Biochemist: The target is the cyanobacterial chromophore lyase CpcT/CpeT, and the starting design is an 84-residue minibinder.

Target: MSANPPIKALAQSLAGIFDNQRQAQETPTWFVPTRLWQYPLVQQIDGYYAMFVEQAPLLTPEQPYRQRLLLLSGHHDSDLEIIYRAFRDPAAIAGAAQTPERLASITSEDLLELPGCCLQVIQQGDRFIANPPEGAKCCFDYQGKTRQVELGFDLTPDCLYSRDRGVDPDSGNGLWGALMGAYEYRKHQPFPLPKTW

Starting design: MPSDRERFEELKRKILRGFKGESSLSEVLKEGSRLDEEVAEEFLDFLVVFLMLFNGSRDDGYPDRSYDELKEEIREELRELRRR

In silico complex, binder last:
Amino acid sequence: MSANPPIKALAQSLAGIFDNQRQAQETPTWFVPTRLWQYPLVQQIDGYYAMFVEQAPLLTPEQPYRQRLLLLSGHHDSDLEIIYRAFRDPAAIAGAAQTPERLASITSEDLLELPGCCLQVIQQGDRFIANPPEGAKCCFDYQGKTRQVELGFDLTPDCLYSRDRGVDPDSGNGLWGALMGAYEYRKHQPFPLPKTW
Amino acid sequence: MPSDRERFEELKRKILRGFKGESSLSEVLKEGSRLDEEVAEEFLDFLVVFLMLFNGSRDDGYPDRSYDELKEEIREELRELRRR
């Protein structure tokens, strides 16, 4: 059985290689030129269709700095959901978006849950609008320290407008990421969904 | 001699290339300390945003300072380098 049409449409729009080079050239102080890979997995994770996400500086792609696994679920275009997972050992998976044969070995044992780190996604035509559920906060402890992330994006067939940013859980001040507005990731290369989707 | 704007453009490239080649963070700060005030402020903003992205967005990173705090700490470092 394949993924239902809303999941396929979301995944197809997410899948690819993106960068914000145009934005960073126009507003270089506030937007670091960044490359983003979103690579669909062949295998399911915990019964979910999954996408590996990796970010690196545009000019030093061999130095990726962030990895996530997205678990996609939902039955209709108004109840799509993305659940974020972190990797237990980021160094063990770093660079895998550029050596994608490594992605086949990912299992749930490699992952950490991120409580509250999820998005509700609404499809409007060929656009997807993703926001945290009402009242949800993406807060988790890592090595004894509390982290908070504000997640969210708007997605068209060729652009991902990411609002992701780190915030101080006590003050709410922005610490990293989309501090001055959304990162405008343009897709430069689509990735086909594997036949297992 | 390259203008301060040209020097800043070269510094941006060094930072964005992850300090590869001849540059380190301390070398970039030393070069940045020679910029005039207006250009130096833009350099400082650029550098702080870059550093906070990589230090803060990593799972094993934890920024312990706000943007404004880190900016002021680096500004003080630049003042020290100017005195040399």

Where is the site?

Structural biologist: It spans strands and loops of the target, with hydrophobic residues such as W30, Y65, L175 and W176 alongside basic R68 and R147. All structures and outcomes here are computed, and none is backed by experiment.

Biochemist: The first candidate mutates the binder from L to E at position 53 and R to T at position 58. What happens?

Structural biologist: Predicted affinity decreases. L53, in helix 3, rests against target V32 and Y65, while loop residue R58 lies on Y65 and makes a backbone hydrogen bond to target R147. The candidate has no reliable pose, so lost packing is only a plausible cause. The starting design remains the parent sequence.

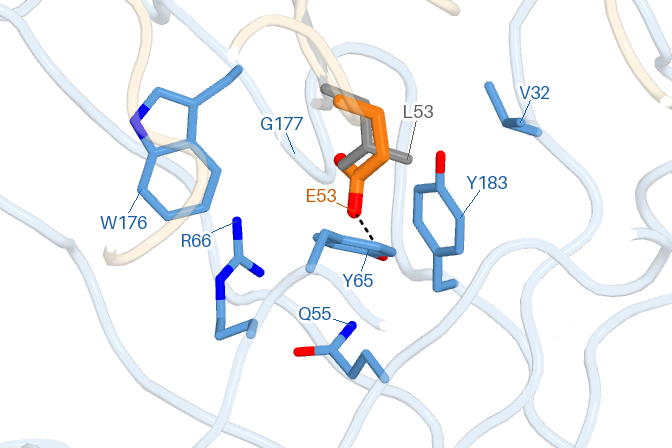
L to E at position 53 near target V32 and Y65, with the old side chain gray, the new one orange and target residues blue. Here and below, any dashes link polar atoms that lie close in one sampled model; the discussion ignores those that don't recur across predictions.

Biochemist: What about M to R at position 52 with L to I at position 53?

Structural biologist: That is a large predicted loss, with an uncertain pose. Binder M52 normally touches target L175. Arginine brings charge to that greasy contact and isoleucine reshapes its neighbour, so either could be responsible.

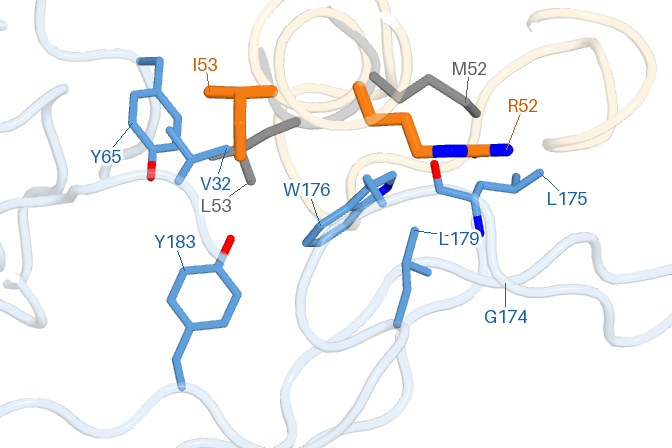
M to R at position 52 and L to I at position 53, overlaid on the earlier pose near target V32, Y65 and L175.

Biochemist: And R to T at position 58 alone?

Structural biologist: Predicted affinity is far lower, again without a dependable pose. Threonine is probably too short to lie along target Y65 as arginine does. Nothing in the contacts explains why the earlier pair suffers less.

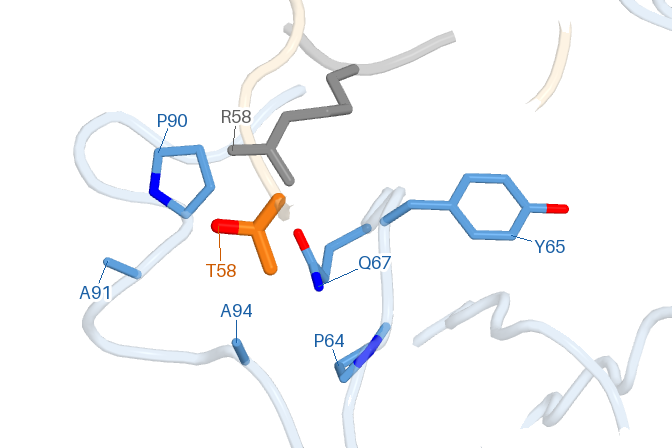
R to T at position 58, overlaid on the earlier pose near target P64 and Y65.

Biochemist: How does S to E at position 57 fare?

Structural biologist: The modelled interface deteriorates sharply. Binder S57, at the end of helix 3, fits against target Y65 and W176 and makes a backbone hydrogen bond to target R66. A larger, charged group may fit poorly there, though the candidate's placement is unresolved.

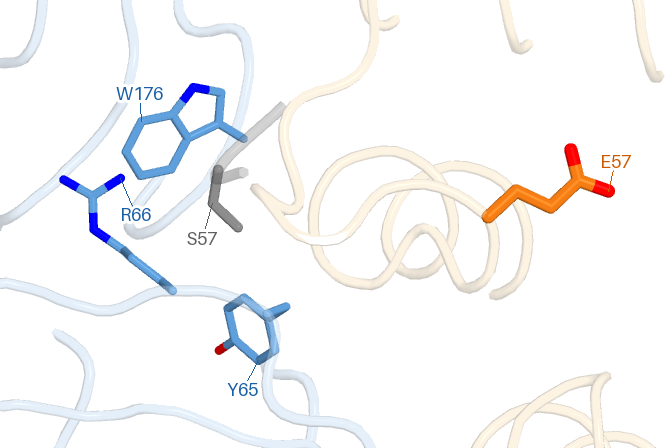
S to E at position 57, overlaid on the earlier pose near target Y65, R66 and W176.

Biochemist: What comes of K to R at position 12 with P to Q at position 63?

Structural biologist: A predicted gain, making this the parent sequence. In helix 1, R12 settles against target P28, which lysine only grazes, perhaps helped by its broad guanidinium group. In the loop, Q63 only brushes target L175 and R147, whereas proline packs against L175. Binder M52 picks up target L179, while contacts with target T29, P28 and W176 drop away elsewhere. Neither mutation can take sole credit.

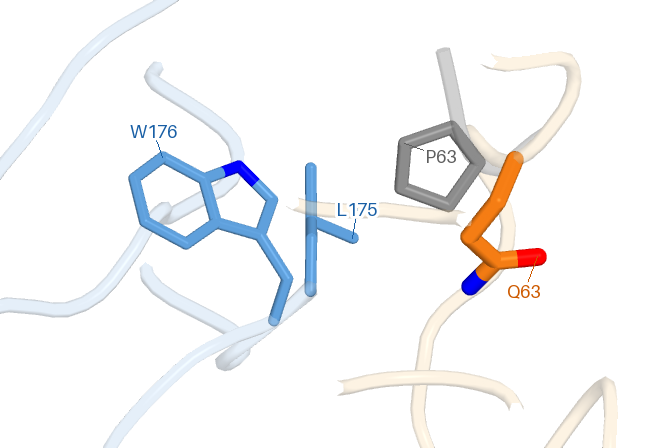
P to Q at position 63, with target L175 and W176.

Biochemist: On that parent sequence, what about L to E at position 53 with S to E at position 57?

Structural biologist: The modelled interaction gets weaker. E53 keeps target V32 and hydrogen-bonds to target Y65 and the G177 backbone. E57 gives up Y65 but forms salt bridges with target R66 and R68. These new bonds may not repay the cost of stripping water from the carboxylates.

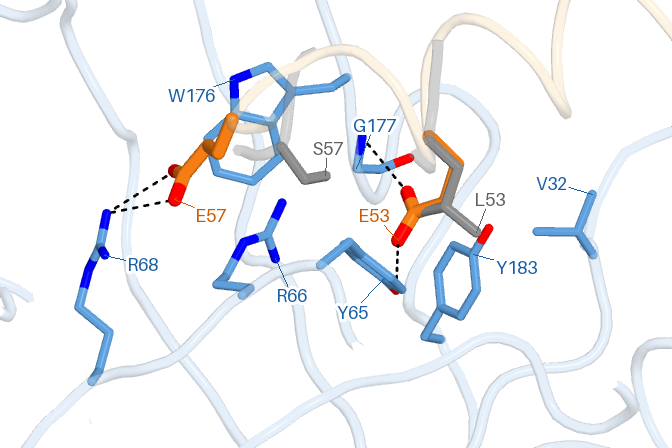
L to E at position 53 and S to E at position 57, with target V32, Y65, R66 and R68.

Biochemist: And D to E at position 60 with S to Q at position 66?

Structural biologist: Predicted affinity drops steeply. In the parent sequence's loop, D60 makes a backbone hydrogen bond to target Y142, and S66 touches target N173. Both side chains grow, but without a trustworthy pose the cause is unclear.

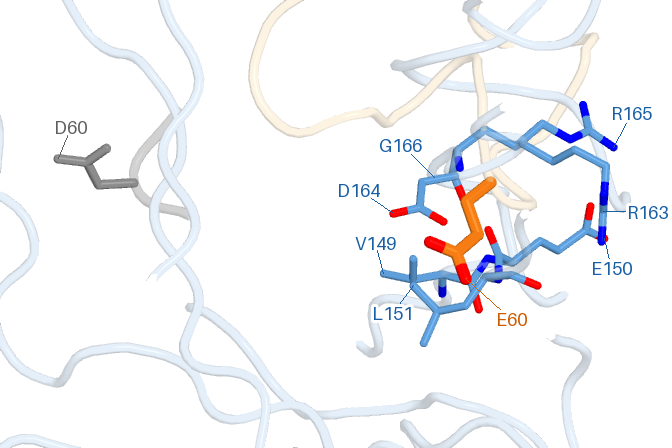
D to E at position 60, overlaid on the earlier pose near target V149, R163 and R165.

Biochemist: What does M to L at position 52 do?

Structural biologist: Predicted affinity is essentially unchanged. Leucine trades target L175 and L179 for W176, and binder R12 gains a hydrogen bond to the target P28 backbone. One hydrophobic contact seems to substitute for another. The parent sequence keeps methionine.

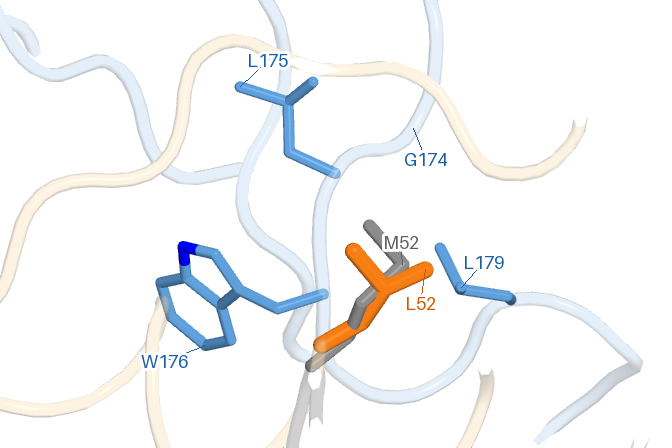
M to L at position 52, with target L175, W176 and L179.

Biochemist: How about L to K at position 16 with L to I at position 53?

Structural biologist: The modelled interaction gets much weaker, and no convincing pose emerges. Binder L16, in helix 1, covers target P33, a nonpolar ring that offers lysine's charge no partner. The isoleucine could also contribute.

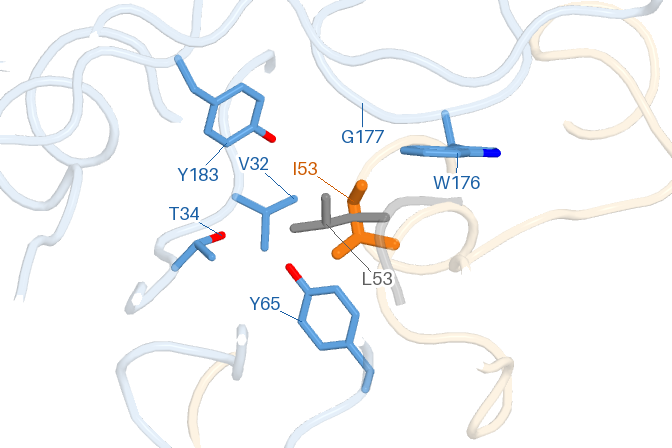
L to I at position 53, with target V32, T34 and Y65.

Biochemist: And L to I at position 16 with S to N at position 57?

Structural biologist: A large predicted loss. I16 keeps target P33 and adds L59. N57 touches target Y65 and W176 but lacks serine's backbone bond to target R66. A bulkier residue may shift the helix end, though the mutations cannot be separated.

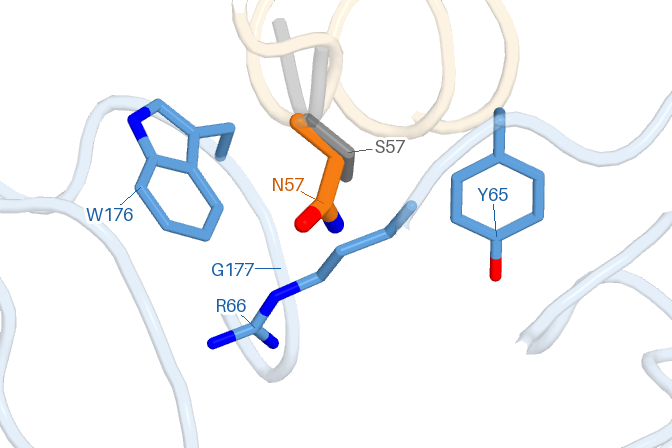
S to N at position 57, with target Y65, R66 and W176.

Biochemist: What follows from G to V at position 18 with G to Y at position 56?

Structural biologist: Predicted affinity is lower. Binder G18, in a loop, skims target T60, while valine finds no stable contact. In helix 3, Y56 leans on target W176 but loses glycine's backbone hydrogen bond to it. Either glycine may allow a backbone shape that larger residues resist. Binder R12 gains bonds to the target backbone, apparently without compensating.

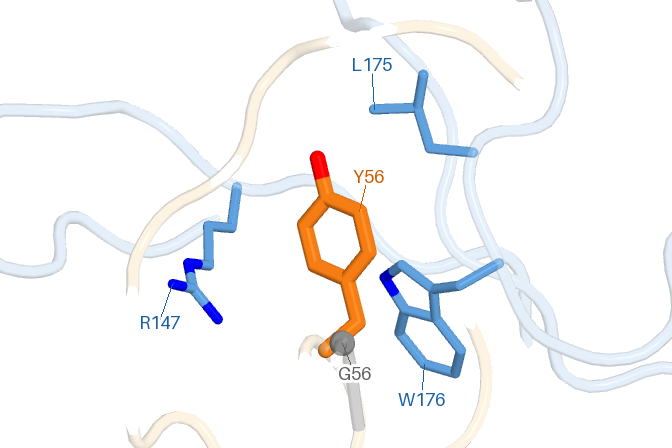
G to Y at position 56, with target R147, L175 and W176.

Biochemist: What about F to Y at position 46 with L to I at position 53?

Structural biologist: The modelled interface deteriorates badly. In helix 3, Y46 keeps target T29 and adds P28. I53 retains target V32 but exchanges Y65 for G177 and Y183. Isoleucine branches close to the backbone and may miss Y65 for that reason. It recurs in large predicted losses, though never alone.

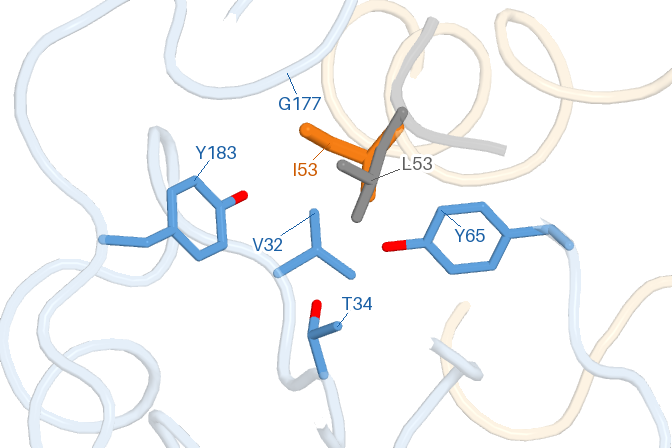
L to I at position 53, with target V32, Y65, G177 and Y183.

Biochemist: And S to Q at position 66 by itself?

Structural biologist: The modelled interaction holds about level, so the parent sequence keeps serine. Glutamine adds a hydrogen bond to target N173, while binder G56 loses its bond to target W176, possibly offsetting it. This suggests that the earlier paired loss comes from position 60 or the combination.

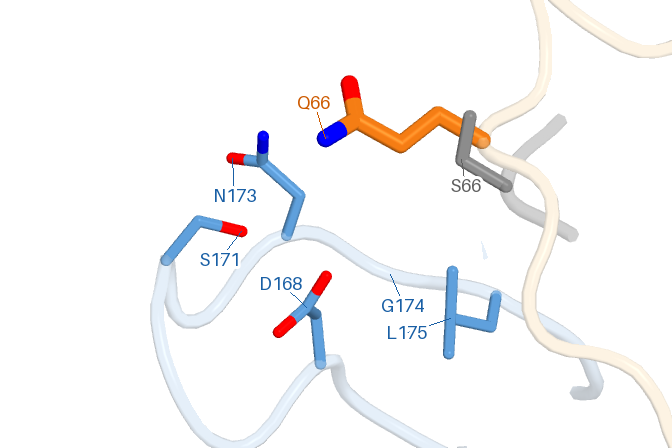
S to Q at position 66, with target D168, N173 and L175.

Biochemist: What does F to V at position 54 do?

Structural biologist: Predicted affinity increases, and this becomes the parent sequence. In helix 3, phenylalanine contacts target P57 and Y65, whereas valine keeps only Y65. Binder S57 regains target W176. The smaller side chain may let the helix seat better, although the contacts alone do not establish that.

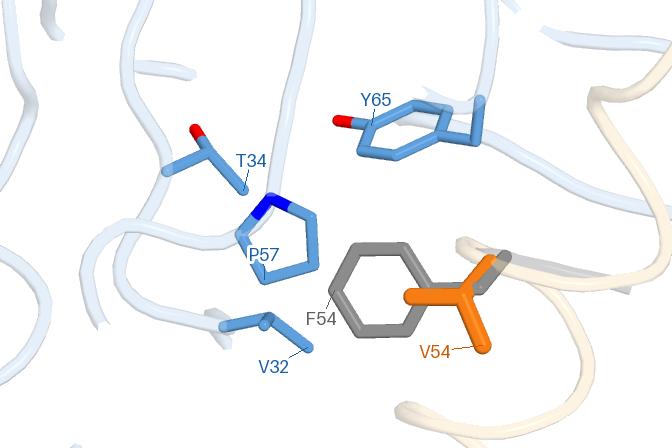
F to V at position 54, with target P57 and Y65.

Biochemist: How does E to K at position 42 with S to E at position 57 compare?

Structural biologist: Predicted affinity is much lower. Binder position 42, in helix 3, only grazes target T29 with either charge. E57 keeps target Y65 and W176 and adds a hydrogen bond to the G177 backbone, but has no salt bridge. Given its earlier showing alone, glutamate at 57 is the likelier cause.

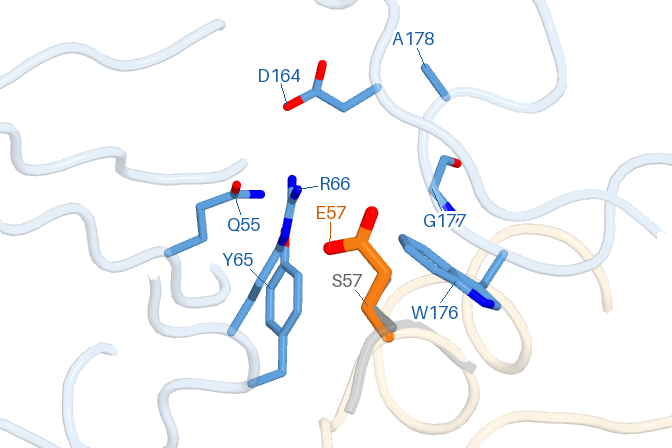
S to E at position 57, with target Y65, W176 and G177.

Biochemist: Which design is best overall?

Structural biologist: The one carrying K to R at position 12, F to V at position 54 and P to Q at position 63. It shows a large predicted gain over the start, with a confidently modelled interface.

Final design: MPSDRERFEELRRKILRGFKGESSLSEVLKEGSRLDEEVAEEFLDFLVVFLMLVNGSRDDGYQDRSYDELKEEIREELRELRRR

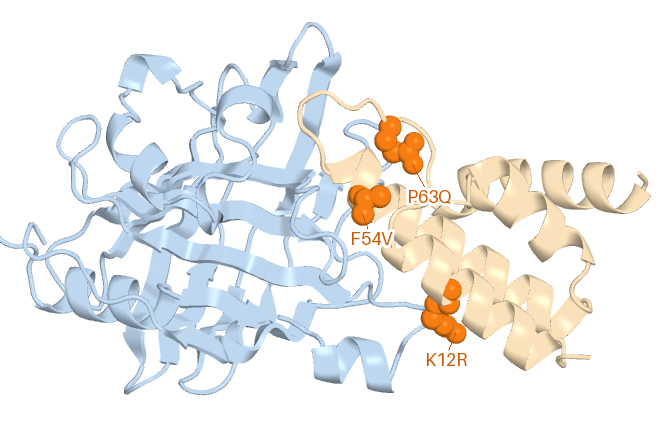
The final complex, with the target pale blue, the binder pale orange and side chains that differ from the start as orange spheres.

Biochemist: So what does this target want from a binder?

Structural biologist: The predictions favor a hydrophobic helix 3, with binder V49 on target W30, L53 on target V32 and Y65, a compact valine at 54, and methionine or leucine at 52. They favor small residues at the helix end, G56 and S57, beside target W176. The following loop supplies long R58 along target Y65, D59 paired with target R68, and backbone bonds to target R147. Binder L16 covers target P33, K20 pairs with target E62, and R12, favored together with Q63, meets target P28.

The predictions argue against threonine at 58 and glutamate at 57 and, less certainly because they come in pairs, against replacing L16, L53, G56 or D60. Extra hydrogen bonds and salt bridges do not by themselves bring a predicted gain here, and close fit around target Y65 and W176 appears to matter more.